# A nanobody against a SnoaL-like protein

The target, a SnoaL-like domain-containing protein from unclassified Porticoccaceae: MKSVEQRIQTLEDRQALQELTSSYLIALDDAADLEQLLNHFTDDAVFDMTALDYPTFEGMAALRELFTGAFASMNHSAHYATNFKIDSLEQDRASARTHAMGMGVPVEGESVLFYVQYHLQFQRINGNWKIKSLRGQPLMPIS

The starting nanobody: QVQLQESGGGLVQPGGSLRLSCAASGTPFSLFGLGWYRQAPGKERELVASIFVDDGTRYAESVEGRFTISRDNVKNTLYLQMNSLKPEDTAMYYCRDFLYGSWGQGTQVTVSS

Co-folded model of the target and the binder:
Amino acid sequence: MKSVEQRIQTLEDRQALQELTSSYLIALDDAADLEQLLNHFTDDAVFDMTALDYPTFEGMAALRELFTGAFASMNHSAHYATNFKIDSLEQDRASARTHAMGMGVPVEGESVLFYVQYHLQFQRINGNWKIKSLRGQPLMPIS
Amino acid sequence: QVQLQESGGGLVQPGGSLRLSCAASGTPFSLFGLGWYRQAPGKERELVASIFVDDGTRYAESVEGRFTISRDNVKNTLYLQMNSLKPEDTAMYYCRDFLYGSWGQGTQVTVSS
């Protein structure tokens, strides 16, 4: 039997995980503050889009490289995440899935659009939830 | 979209060198990351080298120290310098952009033993 305090903590954690994920995508789309964006991740986080034939980025130096490039290449960006589902929640670790539609207008060239499922792993660091890994799976081809 | 065309493949002896090129039209290469992939007969396509917007580079362990990826943003061309070639480097080589996910047609590299 869970105490009232444990039940409240569980609800707060579930909301914090969804809010962290939304905050990351907003920070990515805003493209205004690289350090604020990077602070959503653990120092050893993994960004893995190999299912889309993209390289993996591991650790803060690689993530900085990834997001610096993303900020430089896009004039406009929007990510919409829906169907956020927590798959596991422990005291200091969690996992979730969400469907994402991403679109962008690069500095030059045609727009991009993709539909992916994100698989997220989370870790509590010094009382705050952070993204430990983000892995993408394609949902559908886009012509 | 970006159109990609590889060239520079051919037949070479073990220990030899080749330089692959990937010419792009449509969108400047300076705006996105790029990679070289290869597919040997009966194997899955693998990423062998990457270059990012900040010119950071990464290599697969099997080619590190022998292959060098680079780009010329004025010519809008990606390069792969391949040195000390081995029979196991025999494959079709493809370039790919990391923005649109486009593939070139490929260029064959054959290292005869």

The site on the target comprised a loop (L52–F57), a helical stretch (E65–S73) followed by M74, and an acidic loop (E108–E110) between strand residues P106 and V112. Nanobody residues are numbered sequentially. All structures and binding outcomes here were computed, not measured. Each variant was made from, and compared with, the best design so far, called the reference.

## P28S/F98Y

The P28S/F98Y form of the binder was predicted to grip the target more tightly. In CDR1, serine hydrogen-bonded to target E108, against which proline had only packed. In CDR3, Y98 kept phenylalanine's backbone hydrogen bond to target Y54 and its packing on Y54 and P55. Binder F32 also reached the target helix. The two mutations' contributions could not be separated, and both were carried forward.

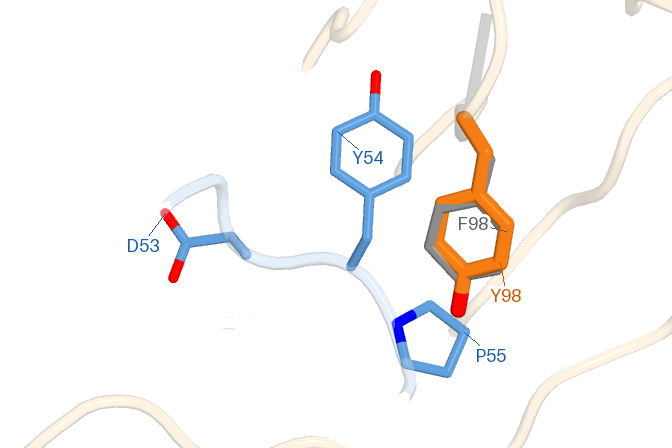
F98Y beside target D53, Y54 and P55, with the old side chain gray, the new one orange and target residues blue. The close-ups each come from a single predicted structure, whose polar contacts are dashed; a bond that most other predictions lack is treated as absent in the text.

## D54G/Y98F

The D54G/Y98F variant's predicted grip was far looser than before. CDR2 residue D54 had lain against the like-charged target E65, and Y98 against target Y54 and P55. No reliable pose emerged, so new contacts could not be read. The reference stood.

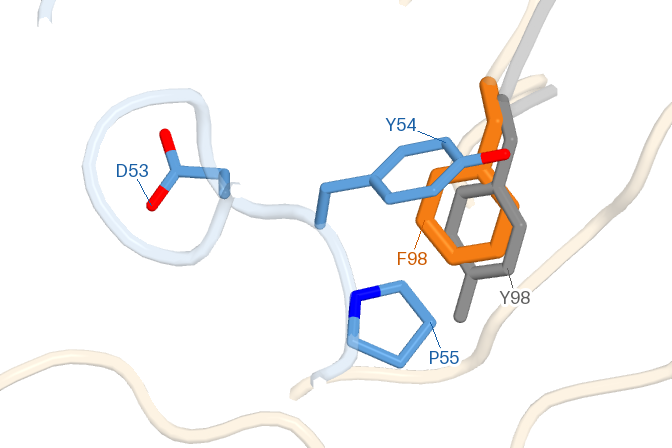
Y98F beside target D53, Y54 and P55.

## S28N/Y100D

For S28N/Y100D, the computed binding verdict was unfavorable. Binder N28 only grazed target E108, losing serine's hydrogen bond. In CDR3, Y100 had packed on target P106 and V112 and bonded to the E108 backbone, whereas aspartate made no lasting contact. A short, negative side chain probably suited this acidic loop poorly, although either mutation could have been responsible. Neither was kept.

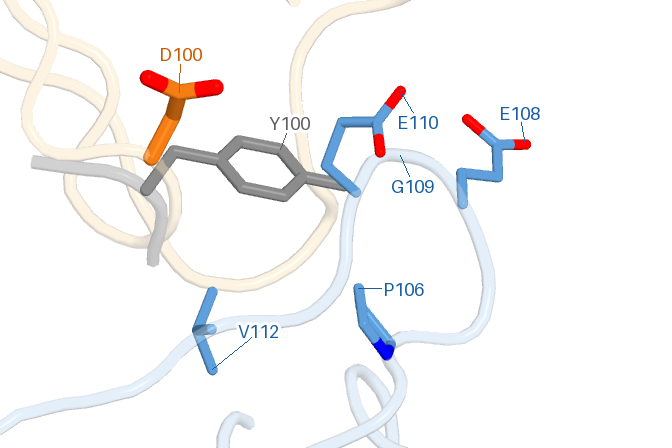
Y100D beside target P106, E108, G109, E110 and V112.

## L31I/R58Q

With L31I/R58Q, the modelled binder appeared to bind more tightly. CDR1 position 31 moved from target V107 to A72 and S73 on the helix. In CDR2, Q58 preserved arginine's hydrogen bond to the target T56 backbone but gave up the packing on F57 and the salt bridge to E65. The backbone of binder G56 now bonded to target E65, perhaps compensating. The pair entered the reference together.

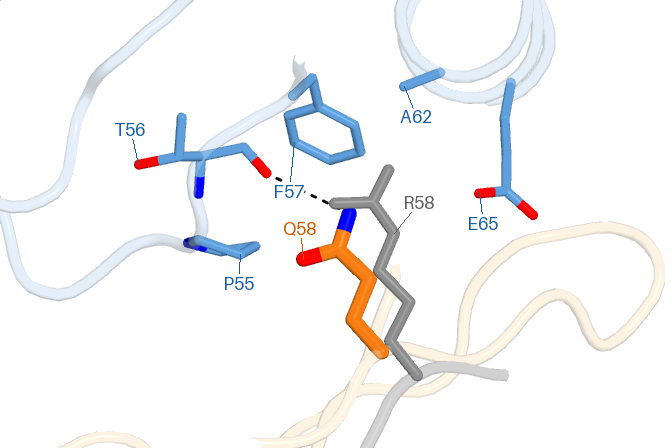
R58Q beside target P55, T56, F57, A62 and E65.

## D54N/G56F

The D54N/G56F complex was computed to hold about as tightly as the reference. In CDR2, N54 remained peripheral, brushing target E65 and T68. Binder F56 packed on target F57, A62 and E65, but glycine's backbone hydrogen bond to E65 disappeared. The reference was unchanged.

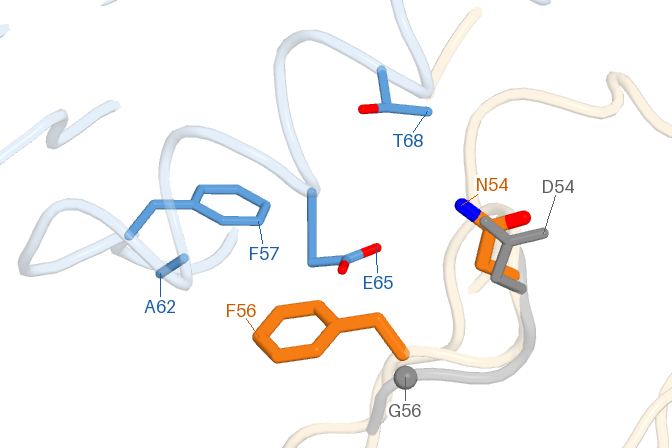
G56F and D54N beside target F57, A62, E65 and T68.

## G56F

The G56F form was predicted to grip about as tightly as the reference. The ring again lay on target F57, A62 and E65, while the backbone hydrogen bond was lost and binder F52 no longer packed on E65. Gains and losses may have cancelled, and glycine stayed.

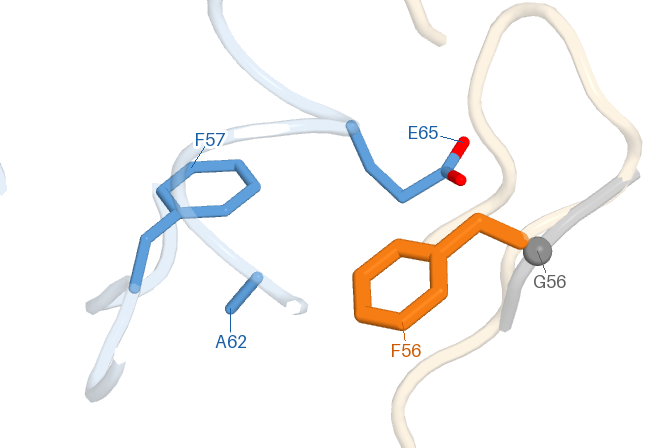
G56F beside target F57, A62 and E65.

## D54N

The D54N variant's modelled grip was essentially no tighter or looser than before. Aspartate and asparagine alike scarcely reached target T68, suggesting that charge at this edge of the interface mattered little. Aspartate was retained.

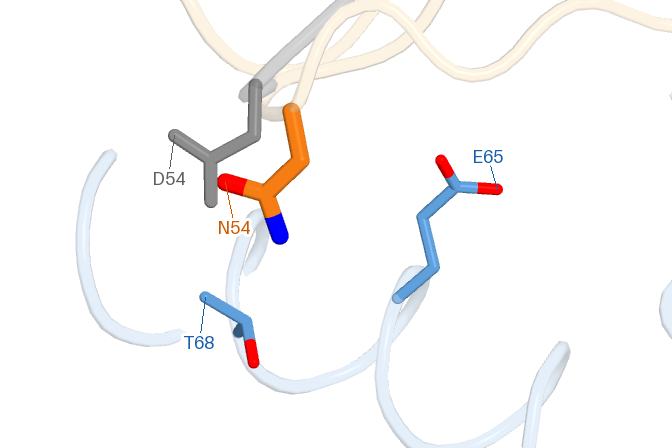
D54N beside target E65 and T68.

## Y98F

For Y98F alone, the predicted binding verdict was strongly unfavorable. Phenylalanine kept the backbone hydrogen bond to target Y54 and the packing on Y54 and P55, so the contacts did not explain the loss. The result nevertheless pointed to tyrosine's hydroxyl, the only group removed. By inference, it may also have figured in the outcomes of P28S/F98Y and D54G/Y98F. Tyrosine stayed.

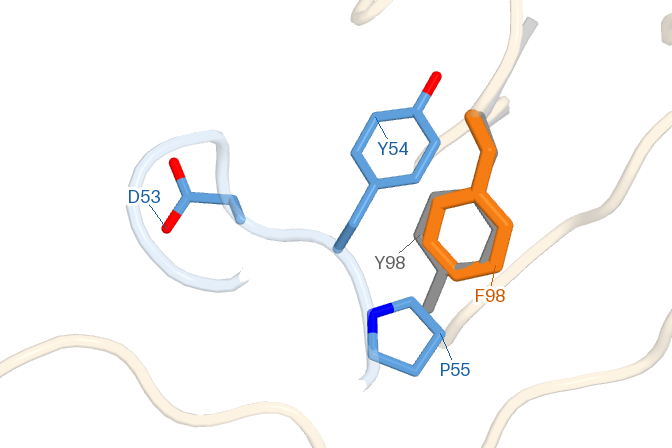
Y98F beside target D53, Y54 and P55.

## F52R/R96F

With F52R/R96F, the binder was expected to bind far less tightly. CDR2 residue F52 had packed on target P55, F57 and E65, while CDR3 residue R96 had donated hydrogen bonds to the backbone of target L52 and D53. The variant had no dependable pose. Putting charge on a largely nonpolar patch and removing the donors were both plausible causes, and neither mutation was kept.

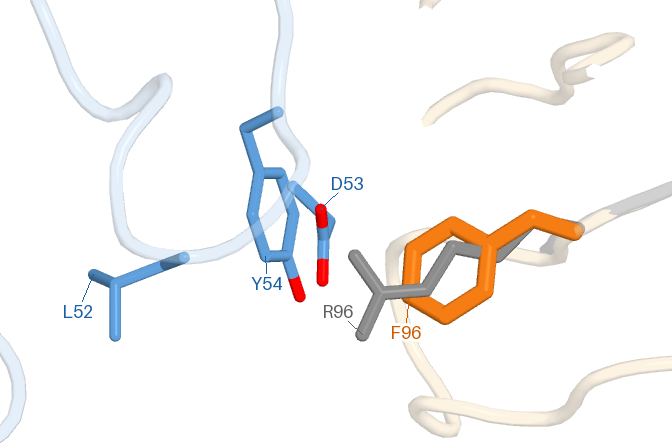
R96F beside target L52, D53 and Y54, with the variant superimposed on the earlier design's pose.

## F32N/F52P

The F32N/F52P complex was predicted to hold far less tightly than the reference. In CDR1, F32 had covered target L66, G69, A70 and S73, a helix face whose small residues leave room for a ring. Neither N32 nor P52 kept a stable contact with the target. Losing both aromatic surfaces probably outweighed the new packing elsewhere, and the pair was dropped.

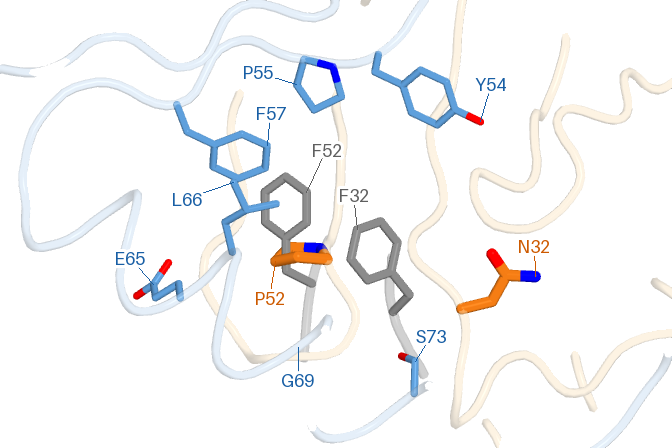
F32N and F52P beside target Y54, P55, F57, E65, L66, G69 and S73.

## S50T/L99Y

The S50T/L99Y form was computed to grip far less tightly. CDR2 residue S50 had just skimmed target P55, and CDR3 residue L99 had nestled against target S73, M74 and P106. Both replacements added bulk, but without a trustworthy pose, crowding remained conjecture. The reference stood.

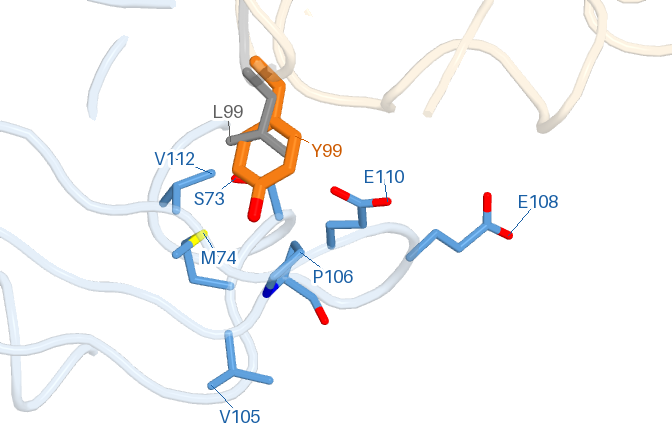
L99Y beside target S73, M74, V105, P106, E108, E110 and V112.

## F29L

The F29L variant's predicted grip was tighter than before. Neither side chain at this CDR1 position made persistent contact with the target. Its neighbor S28, however, gained backbone and side-chain hydrogen bonds to target E108, while binder Y100 lost its packing on target G109. The smaller leucine may have let CDR1 settle more favorably against the acidic loop. F29L was carried forward.

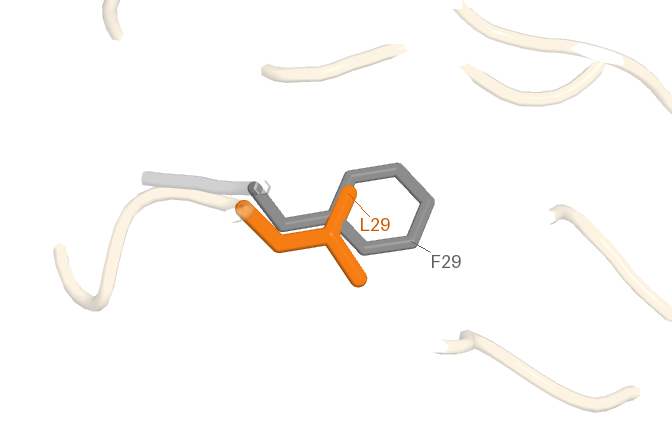
F29L, with no target residue near enough to be drawn.

## F52Y/R96Y

For F52Y/R96Y, the computed binding verdict was strongly unfavorable. No credible pose was found to replace binder F52's packing on target P55, F57 and E65 or binder R96's bonds to the target L52 and D53 backbone. Although F52Y added only a hydroxyl, its effect could not be separated from the loss of arginine. Both were discarded.

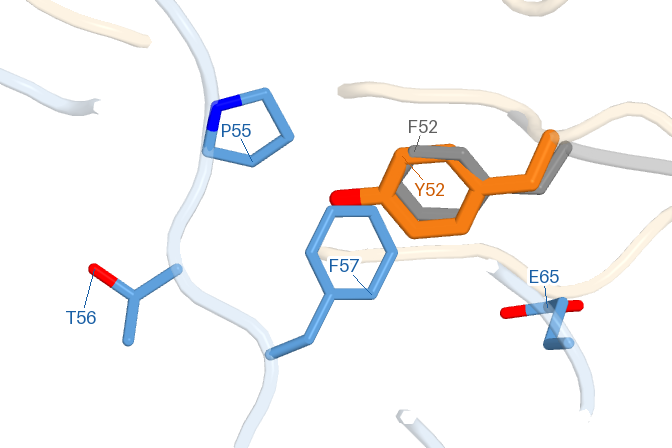
F52Y beside target P55, T56, F57 and E65, with the variant superimposed on the earlier design's pose.

## Y100W

With Y100W, the modelled binder appeared to bind less tightly. Tyrosine had packed on target P106 and hydrogen-bonded to the E108 backbone. Tryptophan spread across target P106, E108, G109, E110 and V112 but lacked that bond, and binder T27 lost contact with E108. As with aspartate here, the missing bond may have mattered, and broader packing did not make up the difference. Tyrosine stayed.

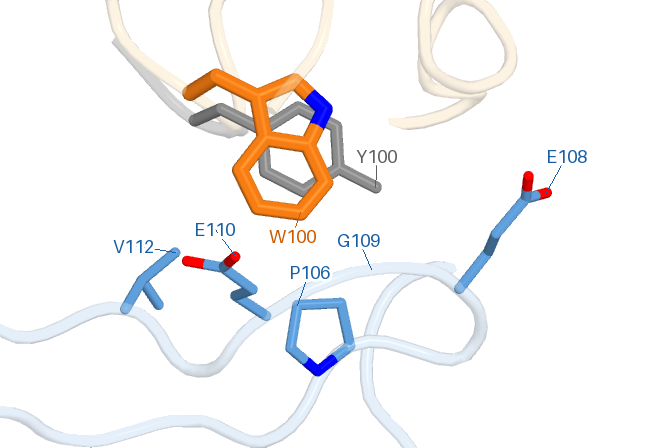
Y100W beside target P106, E108, G109, E110 and V112.

## T27L/F52T

The T27L/F52T complex was predicted to hold far less tightly than the reference. In CDR1, leucine lost threonine's packing on target E108 and G109, and neighboring S28 lost its backbone bond to E108. Binder T52 reached target F57 but no longer P55 or E65. Two parts of the interface had thinned at once, leaving the cause uncertain. Neither mutation was kept.

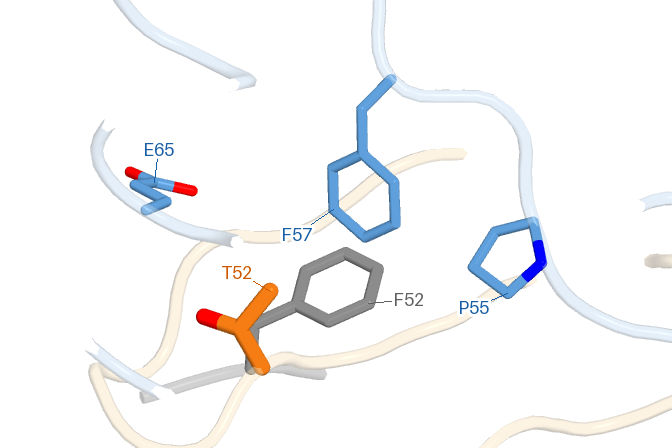
F52T beside target P55, F57 and E65.

## F52M/L99R

The F52M/L99R form was expected to grip far less tightly. Binder M52 retained target F57 and E65 but missed P55. Binder R99 kept target P106 and bonded to the E108 backbone, but left S73 and M74. The new polar contact apparently could not replace the lost packing, and the reference stood.

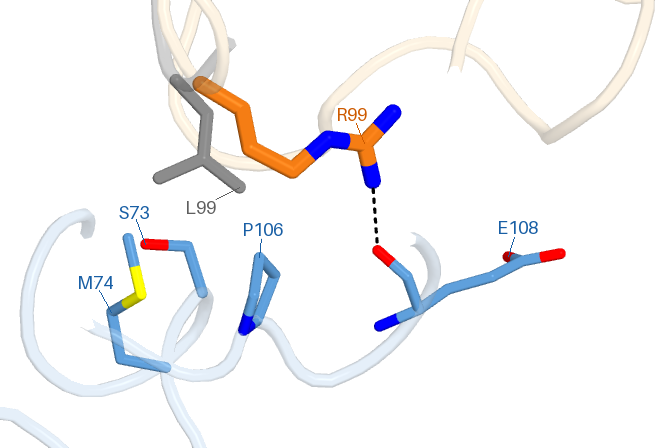
L99R beside target S73, M74, P106 and E108.

## The final design

The best design combined P28S, F29L, L31I, R58Q and F98Y. It was predicted to bind far better than the starting nanobody, with a confidently modelled interface.

Its sequence: QVQLQESGGGLVQPGGSLRLSCAASGTSLSIFGLGWYRQAPGKERELVASIFVDDGTQYAESVEGRFTISRDNVKNTLYLQMNSLKPEDTAMYYCRDYLYGSWGQGTQVTVSS

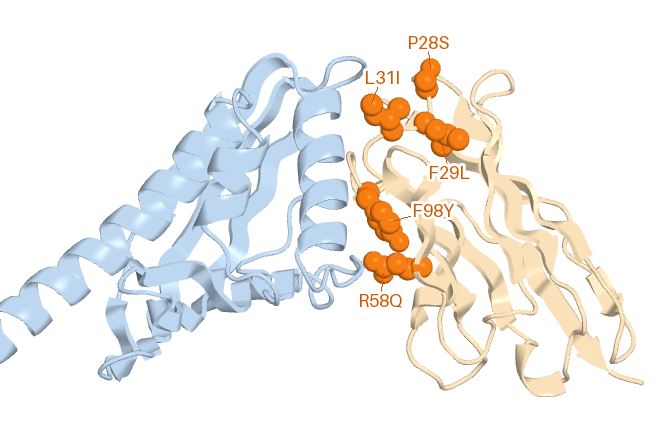
The final complex, with the target pale blue, the binder pale orange and side chains that differ from the start as orange spheres.

## What the target wants

Against the target's L52–F57 loop, the predictions favored tyrosine over phenylalanine at binder position 98, a hydrogen-bond donor such as R96 for the exposed backbone, and a nonpolar ring at 52. Framework residues Y37, L47 and W103 supported this region, though they were never varied. Along the target helix, the favored design placed I31 and aromatic F32, with aliphatic L99 bridging to M74 and P106. At the acidic loop, it used small polar T27 and S28, leucine behind them at 29, and Y100 to combine packing with a bond to the target backbone.

The predictions argued against phenylalanine at binder position 98, tryptophan at 100 and, less certainly, aspartate there. Replacing F32, F52, R96 or L99 always accompanied large predicted losses, though only in paired mutations. Binder positions 54 and 56 tolerated asparagine and phenylalanine respectively, and the salt bridge from 58 appeared dispensable. Overall, the predictions favored well-placed rings and hydrogen bonds over simply enlarging the contact surface.